The binder covers a largely hydrophobic surface on a bacterial CoA-binding domain-containing protein, made of several strands, the helices beside them and a few loops. The binder itself is a 70-residue, three-helix miniprotein.

Target sequence: MVENMKAKFNAPDLKFFIQKFLPGGRELIAGVSAKKDLGHLIMFGIGGIYVEVLKDVVFKIAPVTEVEANEMLTNIKTAKLLDGVRGEKGIDKASVIEIIQRLSQLVCDLPMIQEMDLNPIMAFEDKAFVVDARIKI

Starting binder: MSISDEEKEELARRRFKKALEEFEEAEKKGDPEGMIVAFGALAAAYLNSPDEAKELLEELLKRVRAAIFA

This is the structural model for those sequences.
């Protein structure tokens, strides 16, 4: 069974593969905007209605430290969704924090990047993946 | 069900290779928008597995800018 699923991994889009074979993940969003005189503003939130309807996002100015990245995960209004509900384990926050710090470092190293949109970041109890990144230069 | 670190790395390498091929094809066609899209995929792969890909991203970003302003 596992071997057959591995043989199919090359055909589908990564988001489709993750959703079909690794259910129960949480969709997260991170982004970057270059701001005049401030550098790069990093954004974080939970995908779907939480960002789009409730506008539940937090911001930090790059470079972002580990402590600041952890604050981003705890300071969104719906942060409890990251801890699991109804007996579920929460997401791997350390993996998400690492992605945020890598994003922060990337835009500091390549400052000509004007915008980035990581949508979604798929987060599970032991892993997180950036599925797609859109960039404006 | 969880995904091992080795499987995550393998998926990242496959996406990276495909995105690089798409970047090169767009560059050959003189298609800067296609290069930007492929560059985004390469950046995503880097964020998942940041080994030595950053130097490549810097080089490819220069080539995208050259194509836009040529």
């Amino acid at each position: 069974m596992v071997e057959n699923m591995k043989a199919k991994f090359n055909a589908p889009d990564l988001k489709f593969f993750i959703q079909k074979f690794l259910p129960g993940g949480r969709e997260l969003i991170a982004g970057v905007s270059a701001k005049k005189d401030l550098g790069h503003l990093i954004m974080f939130g939970i995908g779907g209605i939480y960002v789009e309807v409730l506008k539940d996002v937090v911001f930090k100015i790059a470079p972002v430290t580990e402590v600041e990245a952890n604050e981003m995960l705890t300071n969104i209004k719906t942060a409890k969704l990251l801890d699991g509900v109804r007996g579920e384990k929460g997401i791997d926050k350390a993996s998400v924090i690492e992605i945020i710090q890598r994003l922060s470092q990337l835009v500091c190293d390549l400052p000509m990047i004007q915008e980035m949109d990581l949508n979604p970041i798929m987060a599970f109890e032991d892993k997180a993946f950036v599925v797609d990144a859109r960039i404006k230069i | 069900m969880s995904i091992s670190d080795e499987e995550k790395e393998e998926l990242a390498r496959r996406r990276f290779k495909k995105a690089l091929e798409e970047f090169e094809e767009a560059e050959k066609k003189g298609d800067p928008e296609g290069m930007i899209v492929a560059f985004g995929a390469l950046a995503a792969a880097y964020l998942n597995s940041p080994d030595e890909a950053k130097e490549l991203l810097e080089e490819l970003l220069k080539r995208v800018r050259a194509a836009i302003f040529a």

At the start, binder helix 1 lies against the target's Phe9, Phe17 and Phe129. Helix 2 reaches the target's Leu103, Leu106, Leu118 and Ile135, and helix 3 covers its Asp109, Leu110, Met112 and Ile137. All structures here are computed, and every effect comes from comparing predicted interfaces, with nothing measured. Edits always refer to the binder.

## Step 1: E7F, E58R

As long as E7F and E58R are included, the binder is predicted to outbind the starting design. In helix 1, Glu7 has no steady partner, whereas Phe7 packs on the target's Phe17. In helix 3, Arg58 keeps the contact with target Leu110 and adds a hydrogen bond to the backbone of Asp109. Binder Met1 loses its packing on target Leu22. Either the aromatic pairing or the new hydrogen bond could explain the gain, and both edits carry forward.

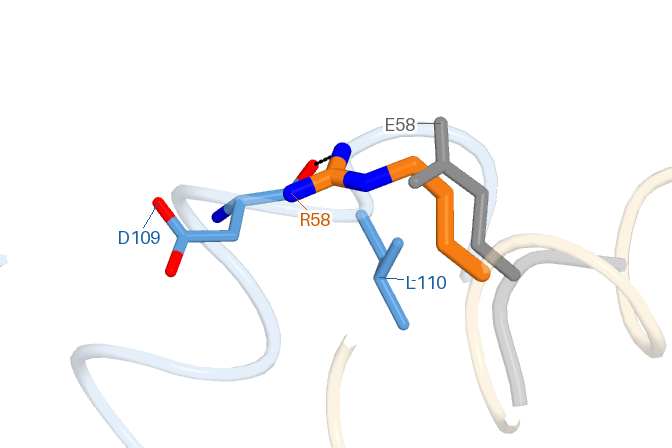
E58R beside target Asp109 and Leu110, with the old side chain gray, the new one orange and target residues blue. Throughout, dashed lines are the polar contacts of just the one model drawn; a bond that most other predictions lack is treated as absent in the text.

## Step 2: A41L, Y46F, I68L

According to the structural model, A41L, Y46F and I68L together decrease binding relative to the best design so far. In helix 2, Leu41 only grazes the target near Ala133, much as alanine does, and Phe46 keeps tyrosine's contact with target Leu106. Position 68 has no steady partner either way. The contacts don't explain the loss, and the edits are dropped.

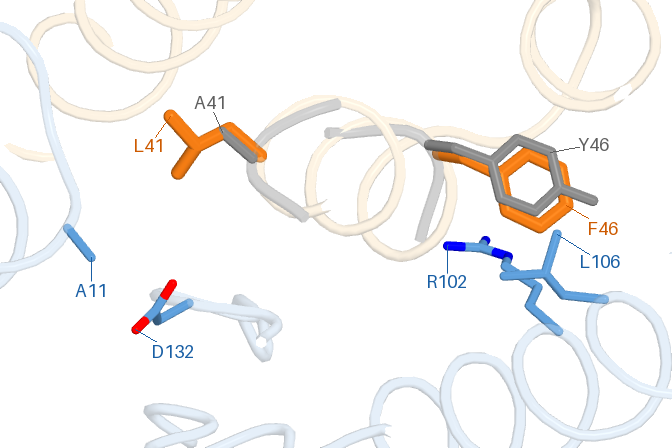
Y46F and A41L with target Ala11, Arg102, Leu106 and Asp132.

## Step 3: R15Q, S49E, L61I

The R15Q, S49E, L61I variant comes next, and its predicted binding is stronger than that of the best design so far. Gln15 in helix 1 keeps target Leu14 and also reaches Phe129, as binder Leu11 now does. Ile61 in helix 3 adds target Ile113 to Leu110, Met112 and Ile137. In the loop, Glu49 merely brushes target Arg102, like serine before it. A closer fit on the hydrophobic patches may outweigh some packing lost by binder Lys8 and Leu47. All three edits are kept.

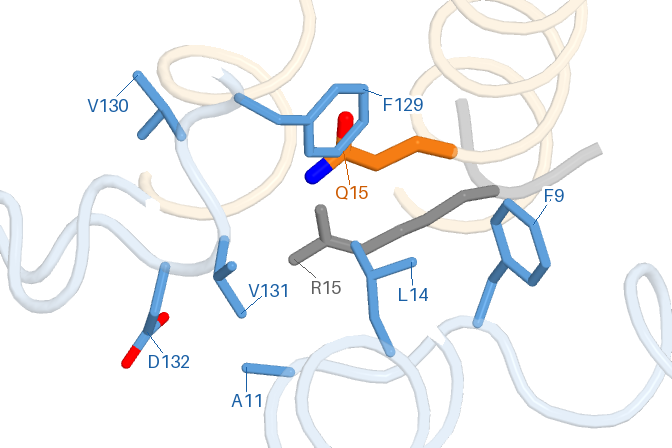
R15Q near target Leu14, Phe129, Val130 and Val131.

## Step 4: L11M, F39D, L57I

L11M, F39D and L57I greatly weaken predicted binding. Met11 trades the target's Phe9 for Phe17 and Ile18, and Ile57 remains marginal. Phe39 in helix 2 packs on target Ile135, but Asp39 hardly reaches it. The binder shifts, and its Lys54 loses a salt bridge to target Asp109. My suspect is F39D, which puts a carboxylate beside hydrocarbon side chains that cannot replace its water, though it isn't tested alone. None of these edits is kept.

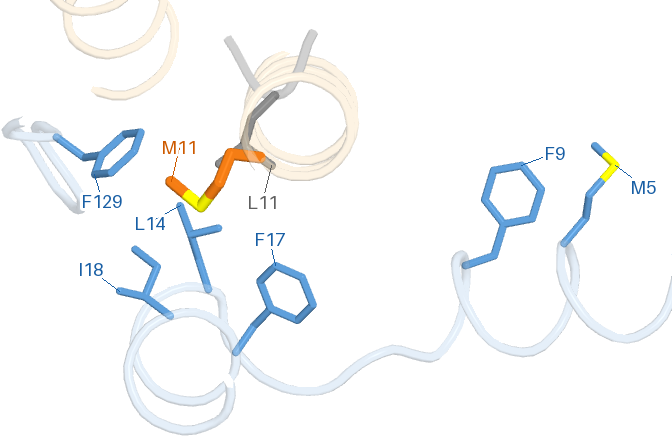
L11M among target Phe9, Leu14, Phe17, Ile18 and Phe129.

## Step 5: M1W, N48L

According to the prediction, M1W with N48L makes the binder far worse at holding the target. The model cannot place this variant with confidence, so there are no new contacts to read. Met1 only skims the target, but Asn48 in helix 2 packs on its Phe129 and Val130 and hydrogen-bonds to the Val130 backbone. Leucine is similar in size but has no amide for that bond, which is the likelier problem. Both edits are discarded.

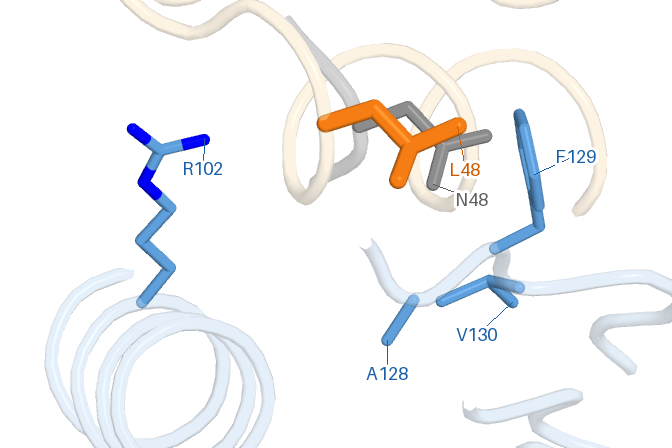
N48L beside target Arg102, Phe129 and Val130.

## Step 6: F39L, Y46W

With F39L and Y46W included, the binder is expected to track the best design so far closely. Leu39 holds target Ile135 and adds Ile137, while Trp46 holds Leu106 and adds Arg102. Binder Ile61 loses target Leu110. Position 39 seems to need hydrophobic bulk more than a ring, which fits the aspartate result. With no net gain, neither edit is adopted.

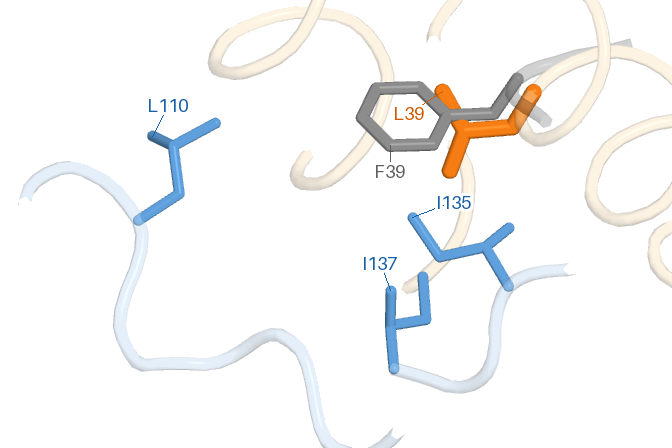
F39L facing target Leu110, Ile135 and Ile137.

## Step 7: K18L, L47E

In the structural model, K18L plus L47E sharply decreases binding, and no reliable pose emerges. Lys18 in helix 1 normally rests on target Phe9. Leu47 in helix 2 sits against target Leu103, Leu118 and Arg102. Glutamate there would bury a charge among leucines, a cost the nearby arginine probably cannot offset. K18L may contribute too, and both are dropped.

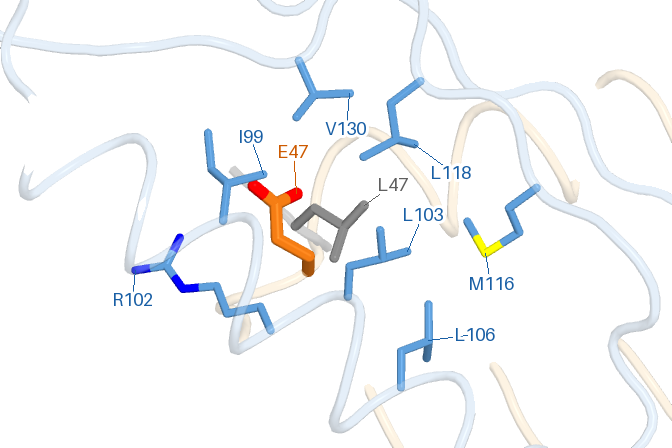
L47E laid onto the earlier design's pose, among target Arg102, Leu103, Leu106, Leu118 and Val130.

## Step 8: L11N, L47Q, R65E

For the L11N, L47Q, R65E variant, computed binding is far weaker than that of the best design so far, again without a trustworthy pose. Each edit disturbs a hydrophobic contact: Leu11 with target Phe9, Leu14 and Phe129, Leu47 with its leucine pocket, and Arg65 in helix 3 with target Met112 and Ile137. Taken with step 7, this suggests that position 47 dislikes even uncharged polarity, though the blame cannot be divided. Nothing carries forward.

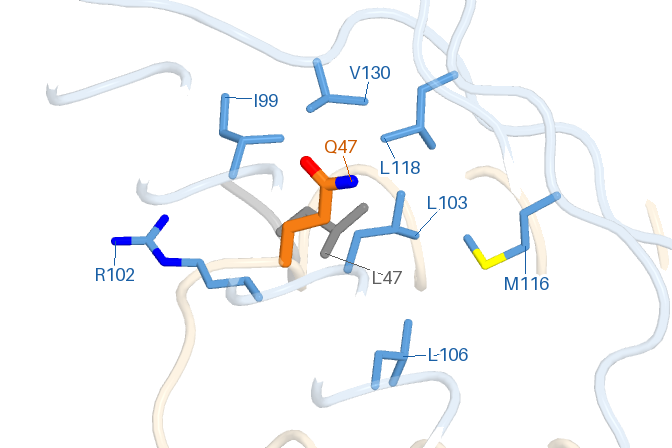
L47Q overlaid on the earlier design's pose, with target Arg102, Leu103, Leu106, Leu118 and Val130.

## Step 9: F7Y, A41L

F7Y and A41L leave predicted binding essentially unchanged. Tyr7 packs on target Phe17 just as phenylalanine does, so the ring appears to be what counts. Leu41 picks up target Ala11 with no evident benefit. Its tolerance here makes it a less likely cause of the loss in step 2. The best design so far stays as it is.

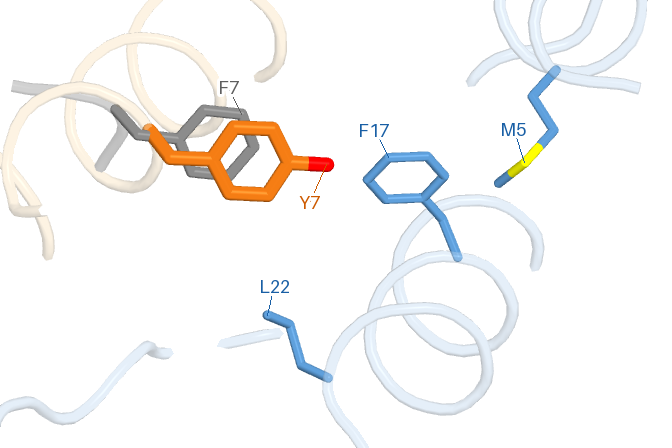
F7Y near target Met5, Phe17 and Leu22.

## Step 10: F7M, N48L, K54H

The prediction is that F7M, N48L and K54H make the binder much worse at holding the target, and its placement is too uncertain to interpret. The edits remove the ring against target Phe17, the amide bonded to Val130, and the helix 3 lysine paired with Asp109. Histidine is shorter and mostly neutral, so it is a poor substitute in a salt bridge. N48L is shared with step 5, which strengthens the suspicion without isolating it. All three are dropped.

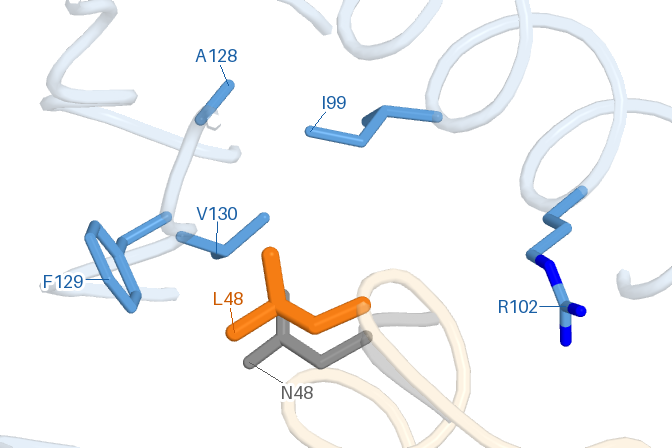
N48L with target Ile99, Arg102, Phe129 and Val130.

## Step 11: E6R, L11F

As long as E6R and L11F are present, the binder is predicted to outbind the best design so far. Position 6 in helix 1 has no steady contact before or after. Phe11 keeps the target's Phe9 and Phe129 but gives up Leu14, and binder Gln15 loses Phe129. Aromatic packing may suit this patch, or the charge reversal may act indirectly, but the contacts don't settle it. Both edits carry forward.

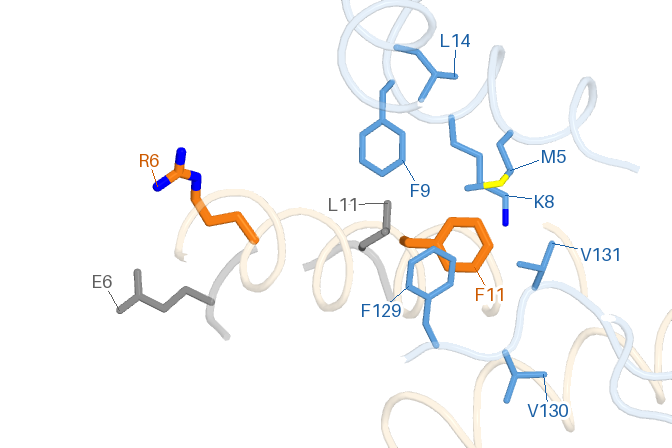
L11F and E6R near target Phe9, Leu14, Phe129 and Val131.

## Step 12: D5N, Y46W, V64L

According to the model, D5N, Y46W and V64L decrease binding. Asp5 in helix 1 packs on and forms a salt bridge with target Lys127, whereas Asn5 has no steady partner. Trp46 moves from target Leu106 to Arg102, and Leu64 in helix 3 keeps Ile137. Binder Gln15 also loses a hydrogen bond to the target's Val131 backbone. Since Y46W is tolerated in step 6, losing touch with Lys127 is a plausible cause. The edits are set aside.

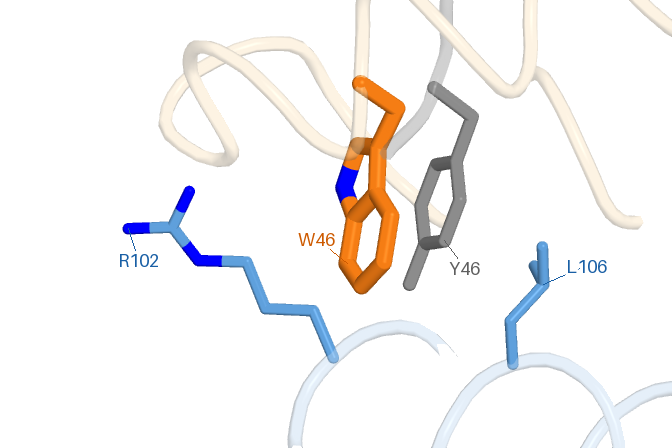
Y46W beside target Arg102 and Leu106.

## Step 13: D5K, F11L, V64I

The D5K, F11L, V64I variant has far weaker modelled binding than the best design so far. Lys5 loses target Lys127, which its positive charge could repel. Leu11 trades target Phe9 for Leu14, Phe17 and Ile18 while keeping Phe129. The packing of binder Val64 on target Ile137 fades with isoleucine, and binder Arg65 lets go of Ile137 too. Helices 1 and 3 both change their footing, so the cause may be shared. None of the edits stays.

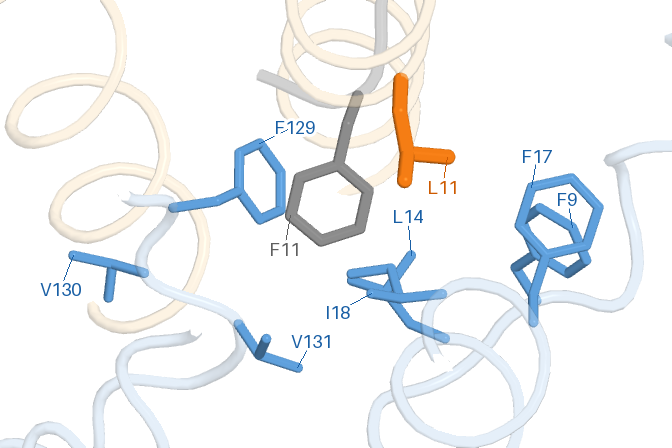
F11L among target Phe9, Leu14, Phe17, Ile18 and Phe129.

## Step 14: D5Y, E10A, P50A

D5Y, E10A and P50A strengthen predicted binding. Tyr5 gives up the salt bridge but still packs on target Lys127, and it removes a negative charge near Asp126, which now hydrogen-bonds to binder Ser2. Ala10 in helix 1 has no steady partner, like the glutamate it replaces. Ala50 loses the loop proline's contact with target Arg102, and binder Leu47 and Asn48 lose their backbone hydrogen bonds to that arginine.

Across the position 5 variants, staying against Lys127 seems to matter more than pairing with its charge. All three edits are kept.

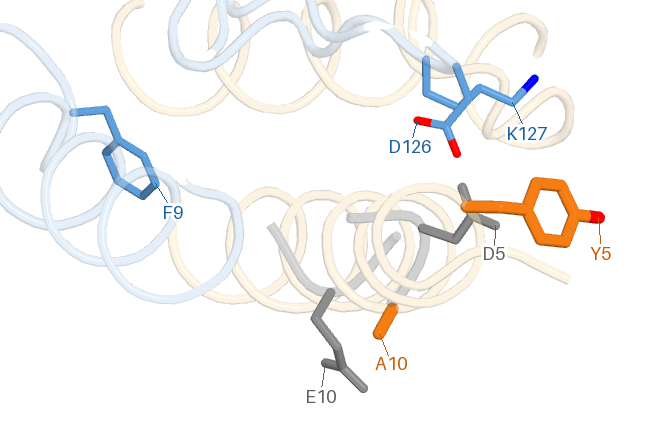
D5Y and E10A with target Phe9, Asp126 and Lys127.

## Step 15: I36V, E49Q

According to the prediction, I36V and E49Q make the binder no better or worse at holding the target. Gln49 turns a like-charge approach to target Glu98 into a hydrogen bond and still packs on Arg102. However, the shorter Val36 in helix 2 loses most of its contact with target Ile135, and binder Ser2 and Ser4 lose their hydrogen bonds to Asp126. These effects may cancel, and neither edit is retained.

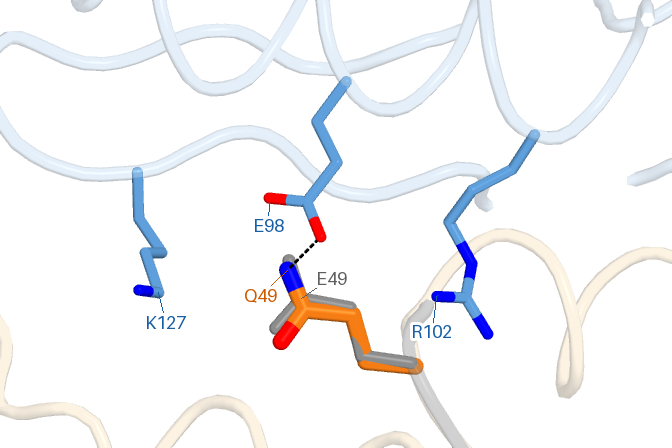
E49Q beside target Glu98, Arg102 and Lys127.

## Step 16: F7V, E22V, A44V

With F7V, E22V and A44V included, the binder is expected to fall far short of the best design so far. Phe7 by now packs on target Ile18, Leu22 and Phe129, and the smaller valine loses Ile18. Position 22 of the binder makes no steady contact either way. Val44 in helix 2 presses on target Val130, Asp132 and Ala133, where alanine sits lightly, and binder Gln15 loses its hydrogen bonds to the Val130 and Val131 backbone. Extra bulk may be wedging the binder off that strand, and the lost ring may also hurt. The edits are dropped.

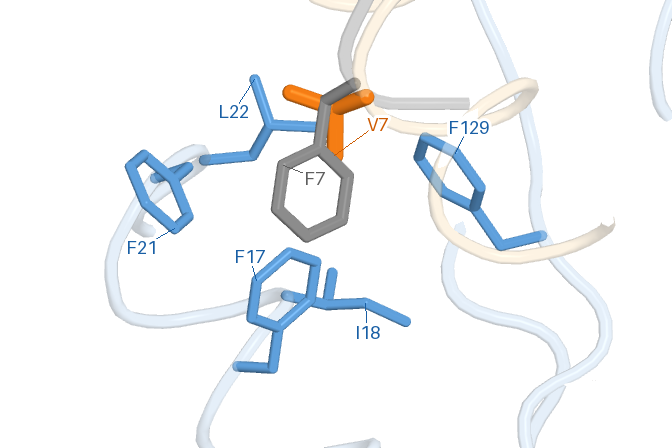
F7V among target Phe17, Ile18, Phe21, Leu22 and Phe129.

## Step 17: F11L, I68L

According to the structural model, F11L and I68L leave binding about the same. In this background Phe11 contacts target Leu14, Ile18 and Val131, while Leu11 settles on Phe129. Position 68 still has no steady partner. Leucine is evidently workable at 11, so I would neither credit step 11 to the ring alone nor pin step 13 on F11L. The best design so far keeps Phe11 and Ile68.

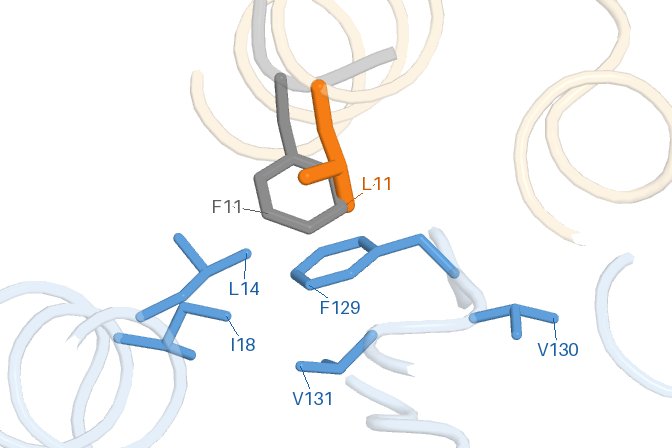
F11L near target Leu14, Ile18, Phe129 and Val131.

## Step 18: K8A, I68Y, F69Y

For the K8A, I68Y, F69Y variant, predicted binding is stronger than that of the best design so far. Ala8 in helix 1 preserves packing on target Lys127 and Phe129 while removing a positive charge beside Lys127. That lysine now forms a salt bridge with binder Glu49, and binder Ile36 gains target Ile137. Neither new tyrosine in helix 3 contacts the target steadily, so relief of repulsion is the most direct explanation, though unproven. All three edits are kept.

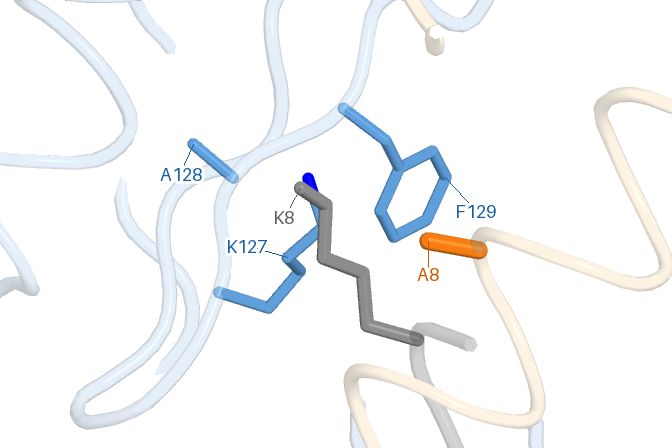
K8A beside target Lys127, Ala128 and Phe129.

## The resulting design

The overall best is the step 18 design, which has a confident modelled interface and is predicted to bind far better than the start. It carries D5Y, E6R, E7F, K8A, E10A, L11F, R15Q, S49E, P50A, E58R, L61I, I68Y and F69Y.

Final binder: MSISYRFAEAFARRQFKKALEEFEEAEKKGDPEGMIVAFGALAAAYLNEADEAKELLRELIKRVRAAYYA

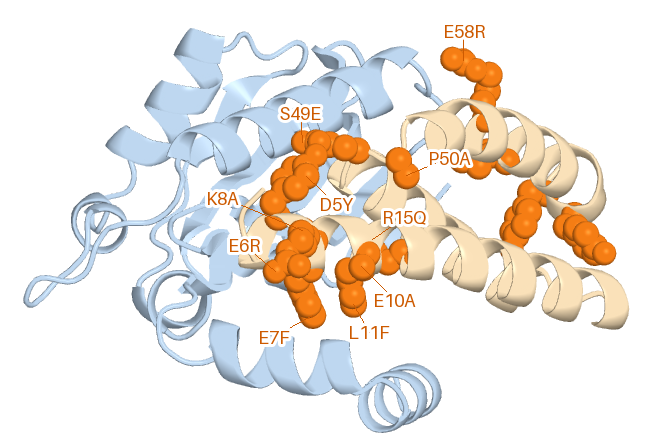
The whole final complex, with the target pale blue, the binder pale orange and side chains that differ from the start as orange spheres.

## What this target wants

Because the edits come in groups, these preferences are inferences. The predictions favor a hydrophobic center on helix 2: leucine at binder position 47 against target Leu103 and Leu118, an aromatic at 46 over Leu106, and nonpolar bulk at 36 and 39 against Ile135 and Ile137. They also favor amides at binder 48 and 15, which hydrogen-bond to the target backbone at Val130 and, for Gln15, Val131.

On helix 1, the favored pattern is a ring at 7 for target Phe17, phenylalanine or leucine at 11 for Phe129, and tyrosine at 5 with alanine at 8 beside Lys127. On helix 3, it is Ile61 against target Met112 and Ile137, with Lys54 and Arg58 engaging Asp109.

The predictions argue against polar residues at binder 47, aspartate at 39, leucine at 48 and positive charges beside target Lys127. More tentatively, they discourage shrinking binder position 7 or enlarging 44.